The starting design was a nanobody (VHH) modelled against the putative monooxygenase ydhR from Pseudonocardia. Residues are numbered sequentially along each chain, not by an antibody scheme.

Target sequence: MAAMQTFVITFRLHDMTDDGYRALRDELAPAFAELPGLLATVWLADAATGTFGGVHLFTDTGAADAFAESRLFRTVVLCPHLADLRVQRFTVDETTTRRTQPGIRIVPTGAITLWPTAGTRSG

Starting binder: QVQLQESGGGLVQAGGSLRLSCAASGSIFRINFMGWYRQAPGKQRELLASIFGPGEIEYADSVKDRFTISRDNAKNTVYLQINSLKPEDTAVYYCNSGFQTGTNNMDLYWGQGTQVTVSS

This is the structural model for those sequences.
């Protein structure tokens, strides 16, 4: 029950310019950031095929389930400007994921350094 | 393979009614939601009505008093009753649905559309 979960959501655009999609992302990003249990989101783009999307990581199955039933999720899947929308959900392989995490330097101002590693610096 | 087909459009006089159908065919594990949309010439496609989850229904304000969405799960079909039609309701009407065909994925499919033309 407490396993980390991820959603991979991909789509193409319908009747929406690149600037329109940027405005849509700017509108949606704060709502995603406030989702309970969201650990990270990675926004995807492939301009060559016109494919976009996001990878959304949740702390556990409860948070993932809540997202799948949220108003935000409904807004995305019902959006008339999204075509070929696919939603895939996975349980995270935490052991392998942890072993492949590089050091992360979050932000120089107020930055968080990875703890504790040789040569770790804050910036 | 899953397909959606809209039907029930046509020419109708102002004040008239039509019943649109959106039928899903193919091997379907579960339907997660269905929605009705329309697109008039030169305009963007707009959401009119939706059923989400076990039966949560919402309508766009512009149509909430005139349009009624309903679902027949046994037939994998969603209906849109459109009453008191006005010339500005002239458009191609589309349905969209998210289907699970396995345990982990939901794919969204659009139908081909059905034309509704309202004469004055």
């Amino acid at each position: 029950m407490a396993a980390m979960q991820t959603f991979v959501i991909t789509f193409r655009l319908h009747d929406m310019t690149d600037d329109g999609y940027r405005a849509l992302r700017d509108e949606l990003a704060p709502a995603f950031a406030e989702l309970p249990g969201l650990l990270a989101t990675v926004w995807l783009a492939d301009a060559a095929t016109g494919t976009f999307g996001g990878v959304h990581l949740f702390t556990d199955t409860g948070a993932a389930d809540a997202f799948a039933e949220s108003r935000l999720f409904r807004t995305v899947v019902l959006c008339p400007h999204l075509a070929d929308l696919r939603v895939q959900r996975f349980t995270v392989d935490e052991t392998t994921t942890r072993r492949t995490q590089p050091g992360i330097r979050i932000v120089p101002t107020g930055a968080i350094t990875l703890w504790p590693t040789a040569g770790t610096r804050s910036g | 393979q899953v397909q959606l087909q809209e039907s029930g459009g046509g020419l109708v006089q102002a004040g008239g009614s039509l019943r649109l159908s959106c039928a899903a065919s193919g091997s379907i594990f579960r339907i997660n939601f269905m929605g009705w949309y329309r697109q008039a010439p030169g305009k963007q496609r707009e959401l009119l009505a939706s059923i989400f989850g076990p039966g949560e229904i919402e309508y766009a304000d512009s149509v909430k008093d005139r349009f009624t969405i309903s679902r027949d799960n046994a037939k994998n079909t969603v209906y849109l009753q459109i009453n008191s039609l006005k010339p500005e309701d002239t458009a191609v009407y589309y349905c969209n649905s998210g289907f699970q065909t396995g345990t982990n994925n939901m794919d969204l499919y659009w139908g081909q559309g059905t034309q509704v033309t309202v004469s004055s």

The binder's Phe33, Leu47, Ser50 and Phe52 gathered around Val77 and Leu78 on a target helix, while its Glu56 and Glu58 paired with target Arg74 and Arg71. Framework residues Tyr37, Arg45 and Trp110 lay against target Pro80. CDR3 ran alongside target residues 85 to 89, held by backbone hydrogen bonds.

All structures and binding changes described here were computed, not measured in the lab. Each variant was built on the best design so far, called the template, and compared with it.

## Variant 1: N105D

N105D replaced a CDR3 asparagine that rested against target Gln88. The predicted affinity rose, and the variant became the template. Asp105 formed a salt bridge with target Arg86, so the gain probably came from adding a complementary charge with little change in size.

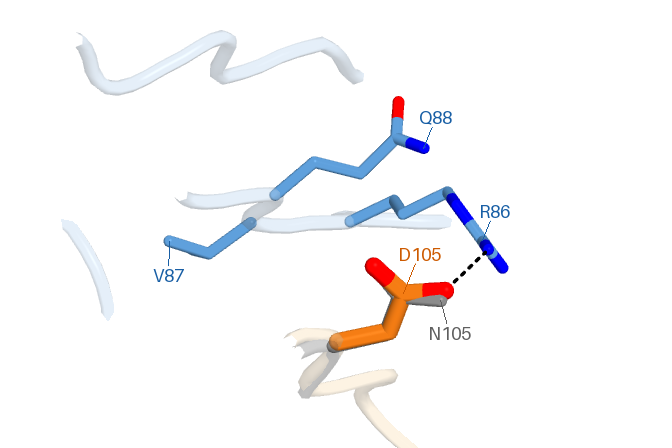
N105D near target Arg86, Val87 and Gln88, with the old side chain in gray, the new one in orange and target residues in blue. Only one of the repeated predictions is pictured each time, with dashes for its possible hydrogen bonds; some don't hold up in repeat predictions, and the text doesn't count them.

## Variant 2: S50D and L108Y

S50D changed a CDR2 serine touching target Leu78, and L108Y a CDR3 leucine that packed against target Leu85 and hydrogen-bonded to its backbone. Relative to the template, the predicted interaction was far weaker. No reliable pose emerged. A charge beside a leucine or a bulky ring in a tight space could each have been responsible.

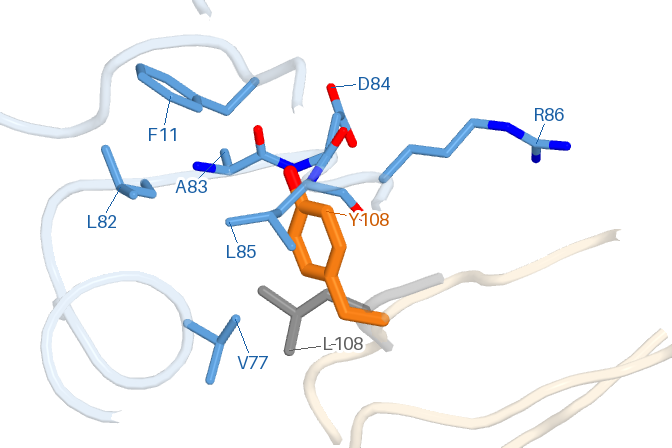
L108Y laid onto the template's pose, with nearby target residues including Val77, Leu82 and Leu85.

## Variant 3: M106L

M106L altered a CDR3 residue that met target Val87 through both side chain and backbone. The modelled complex suggested looser binding. Leu106 kept both interactions, and binder Leu108 gained contact with target Val77, so the contacts did not explain the loss. Flexible methionine may simply have fitted better than branched leucine.

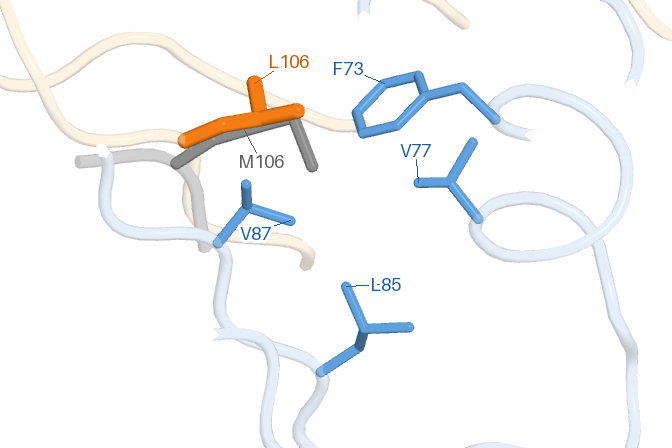
M106L among target Phe73, Val77, Leu85 and Val87.

## Variant 4: S50E

S50E changed only the serine lying against target Leu78. Adding it was expected to make binding far weaker, and the complex could not be modelled with confidence. As with aspartate, burying a carboxylate against a hydrophobic side chain was probably costly.

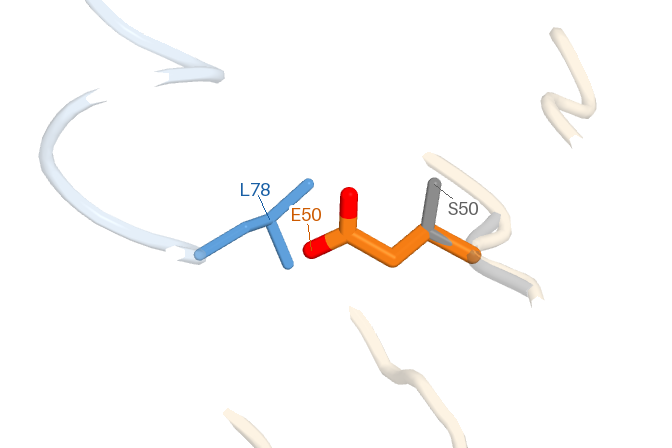
S50E laid onto the template's pose, beside target Leu78.

## Variant 5: E58Y

E58Y replaced the CDR2 glutamate paired with target Arg71. The binder was predicted to grip the target far worse. There was no dependable pose to inspect, but the rigid aromatic ring may have been hard to accommodate at this polar edge.

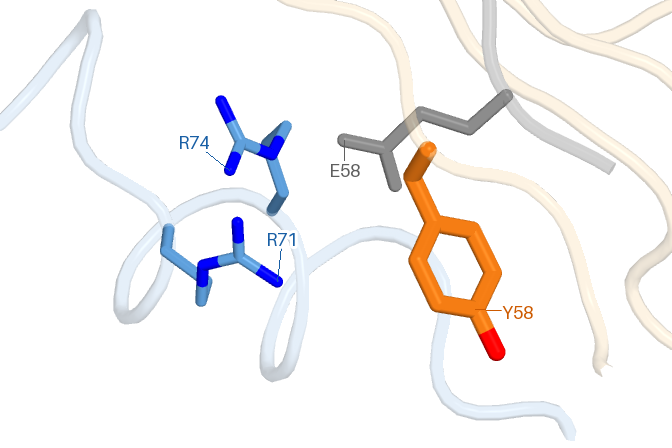
E58Y with target Arg71 and Arg74.

## Variant 6: F33R, F52V, N104R and M106L

F33R and F52V replaced two rings covering target Val77 and Leu78, the second also reaching Phe73 and Arg74. N104R and M106L changed residues bonded to the backbone of target Arg89 and Val87, respectively. The predicted affinity fell sharply, and no convincing pose remained. Stripping aromatic cover from the helix was a plausible cause, though M106L had already been unfavorable alone.

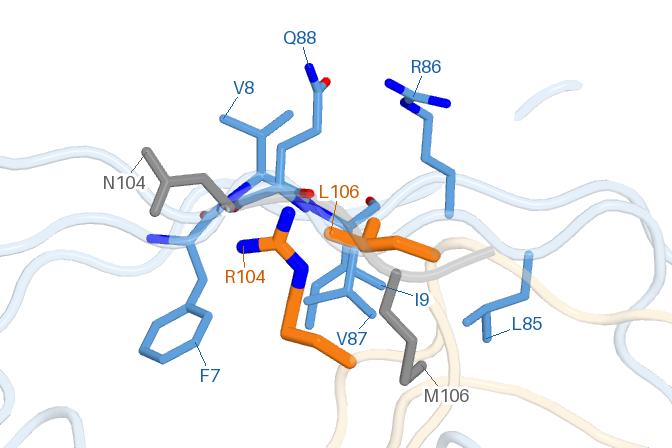
M106L and N104R laid onto the template's pose, near target residues 7 to 9 and 85 to 88.

## Variant 7: L108V

L108V shortened the side chain against target Leu85. The computed interaction was stronger, and the mutation was carried forward. Val108 kept the packing and backbone hydrogen bond. Binder Trp110 regained contact with target Pro80, while binder Gln44 lost a hydrogen bond to the backbone of target Asp15. Valine, compact and comfortable in extended strands, may have let CDR3 settle more snugly.

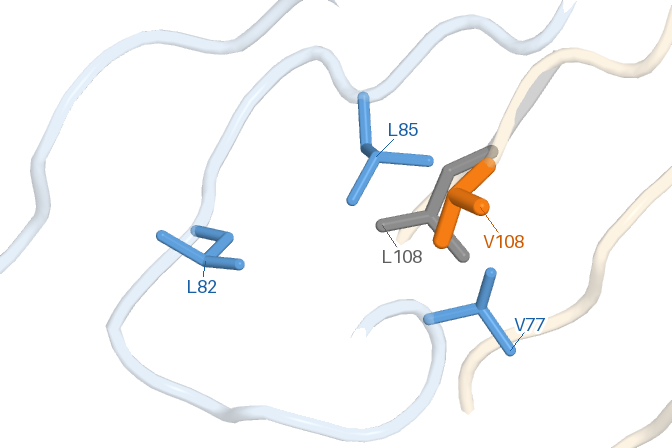
L108V beside target Val77, Leu82 and Leu85.

## Variant 8: P54D and D107R

P54D replaced a CDR2 proline with no steady target contact, and D107R an aspartate that packed and formed a salt bridge with target Arg86. The model suggested tighter binding, and both mutations entered the template. Asp54 paired with target Arg74, against which binder Glu56 now also packed. Arg107 still lay against Arg86 despite their like charges, perhaps tolerated because binder Asp105 was nearby. Neither mutation could be credited separately.

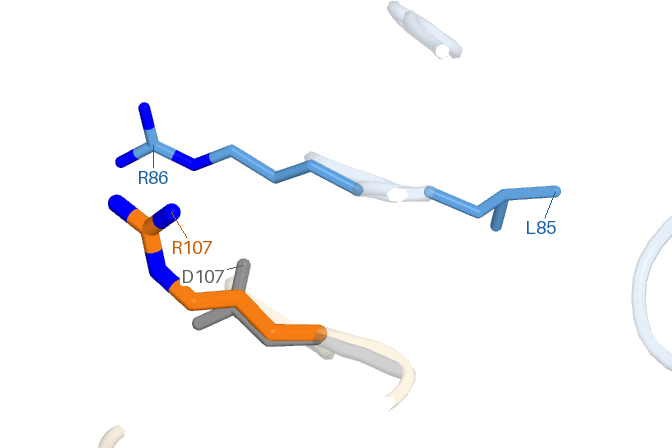
D107R next to target Leu85 and Arg86.

## Variant 9: N96H

N96H enlarged a CDR3 residue that only grazed target Val77. This was expected to weaken binding. His96 reached target Leu78, but binder Leu47, Phe52 and Glu56 lost their packing against Leu78, Val77 and Arg74, respectively. The ring seemed to win one contact by displacing its neighbors.

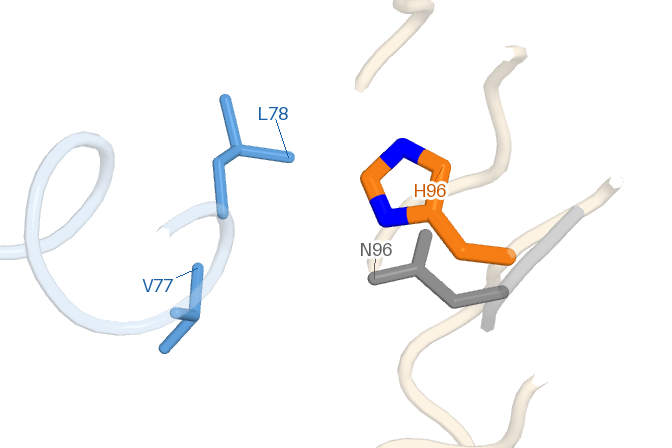
N96H near target Val77 and Leu78.

## Variant 10: E56D and G102T

E56D shortened an acid that packed and paired with target Arg74, while G102T changed a CDR3 glycine with no lasting target contact. The binder was predicted to grip better, and both were kept. Asp56 retained the same interactions and Thr102 made no steady ones, leaving the gain unexplained by contacts. A shorter acid or a stiffer loop might have reduced the flexibility lost on binding.

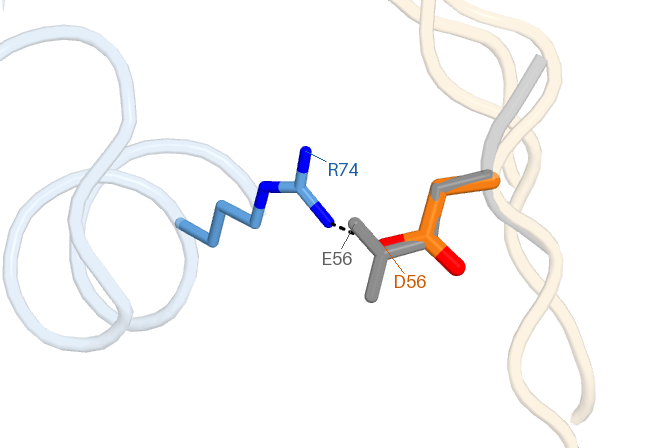
E56D beside target Arg74.

## Variant 11: M34Y, F52W, F99I and T101L

F52W enlarged the ring over target Arg74, Val77 and Leu78, and M34Y, F99I and T101L changed residues with no steady target contact. The predicted affinity rose, and all four joined the template. Trp52 covered the same residues, the other three stayed off the target, and binder Glu58 gained a salt bridge with target Arg74. The broader ring may have covered the helix better, but changes in loop shape could also have contributed.

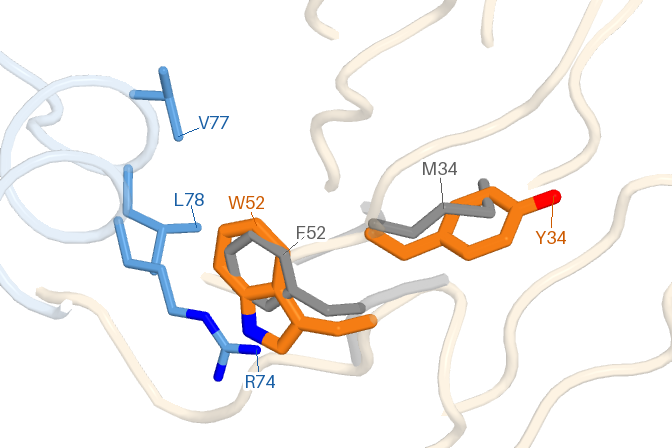
F52W and M34Y, shown with target Arg74, Val77 and Leu78.

## Variant 12: D54L

D54L removed an aspartate that by now only brushed target Arg74. The predicted interaction was neither stronger nor weaker, so the template stood. Leu54 made no steady contact. The charge was probably dispensable because binder Asp56 and Glu58 already engaged Arg74.

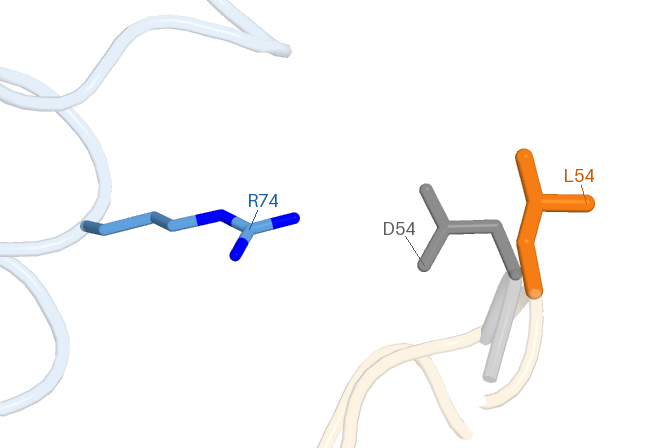
D54L near target Arg74.

## Variant 13: N96S

N96S shrank the asparagine at the fringe of target Val77 and Leu78. The model suggested essentially unchanged binding, and the mutation was not kept. Ser96 had no steady target contact. Together with N96H, this implied a position that contributed little but could get in the way.

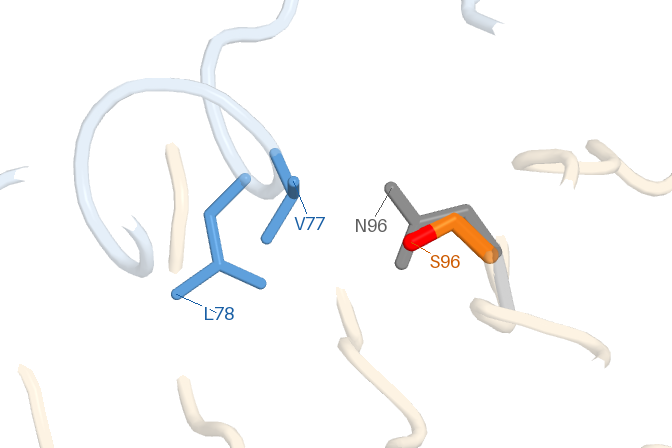
N96S near target Val77 and Leu78.

## Variant 14: V108F

V108F put a ring in place of the valine packed and backbone-bonded to target Leu85. Binding was expected to be far weaker. Phe108 kept those interactions and also reached target Val77 and Val87, but binder Met106 lost its contact with Val77. Despite touching more of the target, the ring probably crowded a site where valine had outperformed leucine.

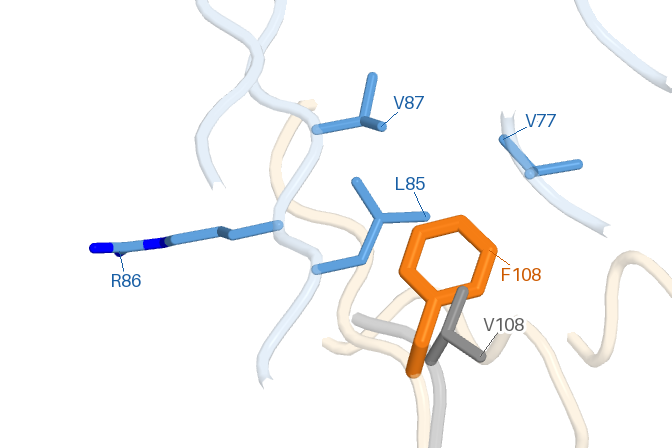
V108F among target Val77, Leu85, Arg86 and Val87.

## Variant 15: F33P and D105E

F33P removed the CDR1 ring on target Val77 and Leu78, and D105E lengthened the acid paired with target Arg86. The binder was predicted to grip worse. Pro33 touched only Val77, while Glu105 kept the salt bridge and packed against target Arg86 and Gln88. Binder Met106 shifted from target Val77 to Phe73, and binder Glu58 lost its bridge to Arg74. Reduced cover of Leu78 was a plausible cause, though neither mutation was tried alone.

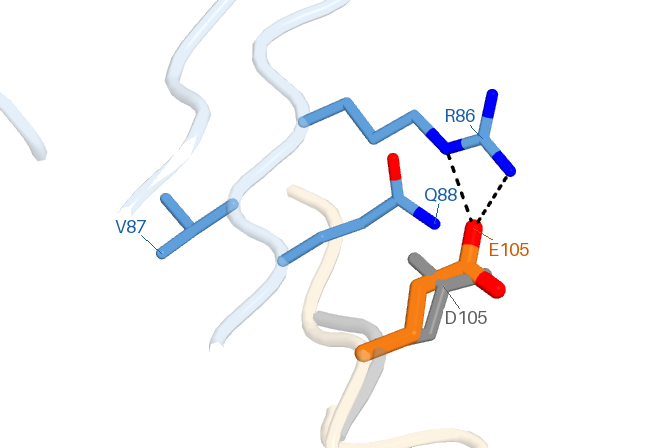
D105E beside target Arg86, Val87 and Gln88.

## Variant 16: E58K

E58K reversed the charge of the glutamate bridging target Arg71 and Arg74. The predicted affinity stayed about where it was, and the template was retained. Lys58 made no steady contact, so those bridges appeared dispensable in this template. Flexible lysine could perhaps turn toward solvent, which pointed to shape more than lost charge as the trouble with E58Y, although that was tried in an earlier template.

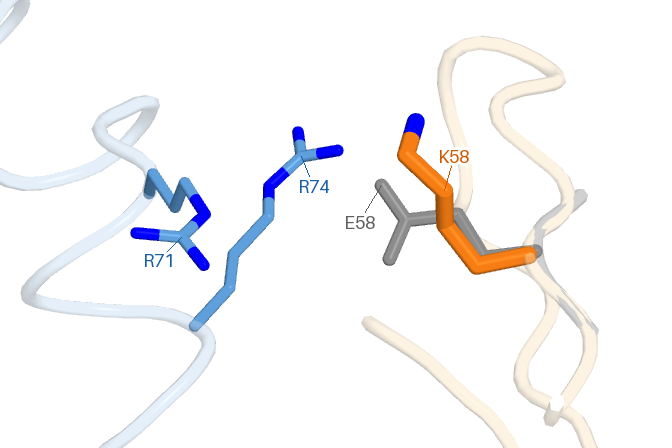
E58K with target Arg71 and Arg74.

## Variant 17: S50A

S50A removed the hydroxyl from the serine against target Leu78. The computed interaction was about as strong as before, and serine stayed. Ala50 still touched Leu78, though binder Glu58 lost its bridge to target Arg74. The position seemed to need a small, uncharged side chain, with or without a hydroxyl.

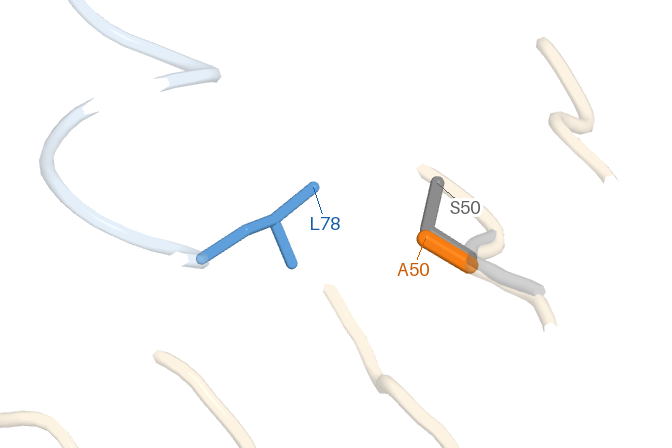
S50A beside target Leu78.

## What the predictions favored

The best design was variant 11, carrying M34Y, F52W, P54D, E56D, F99I, T101L, G102T, N105D, D107R and L108V. Its interface was modelled with confidence, and its predicted binding was far stronger than that of the starting design.

Final binder: QVQLQESGGGLVQAGGSLRLSCAASGSIFRINFYGWYRQAPGKQRELLASIWGDGDIEYADSVKDRFTISRDNAKNTVYLQINSLKPEDTAVYYCNSGIQLTTNDMRVYWGQGTQVTVSS

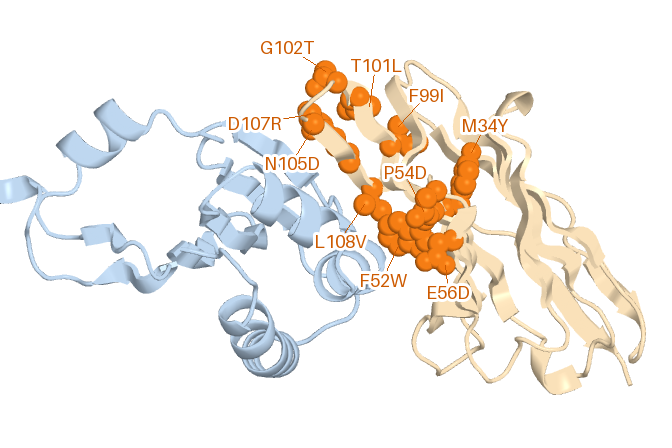
The final complex, with the target in pale blue, the binder in pale orange and side chains differing from the start as orange spheres.

The predictions favored hydrophobic cover for target Val77 and Leu78: aromatic rings at binder positions 33 and 52, Leu47 alongside, and a small neutral residue at 50. Binder Tyr37, Arg45 and Trp110 held the neighboring target Pro80. Along target residues 85 to 89, they favored backbone pairing from binder positions 104, 106 and 108, with methionine at 106, compact valine at 108, and aspartate at 105 facing target Arg86. An acid at binder position 56 stayed paired with target Arg74, whereas those at 54 and 58 could each be lost at little predicted cost.

The changes to avoid were acids at binder position 50, leucine at 106, rings at 58, 96 or 108, and probably the loss of aromatic cover at 33 or 52. At this interface, a close fit seemed to matter more than extra contacts.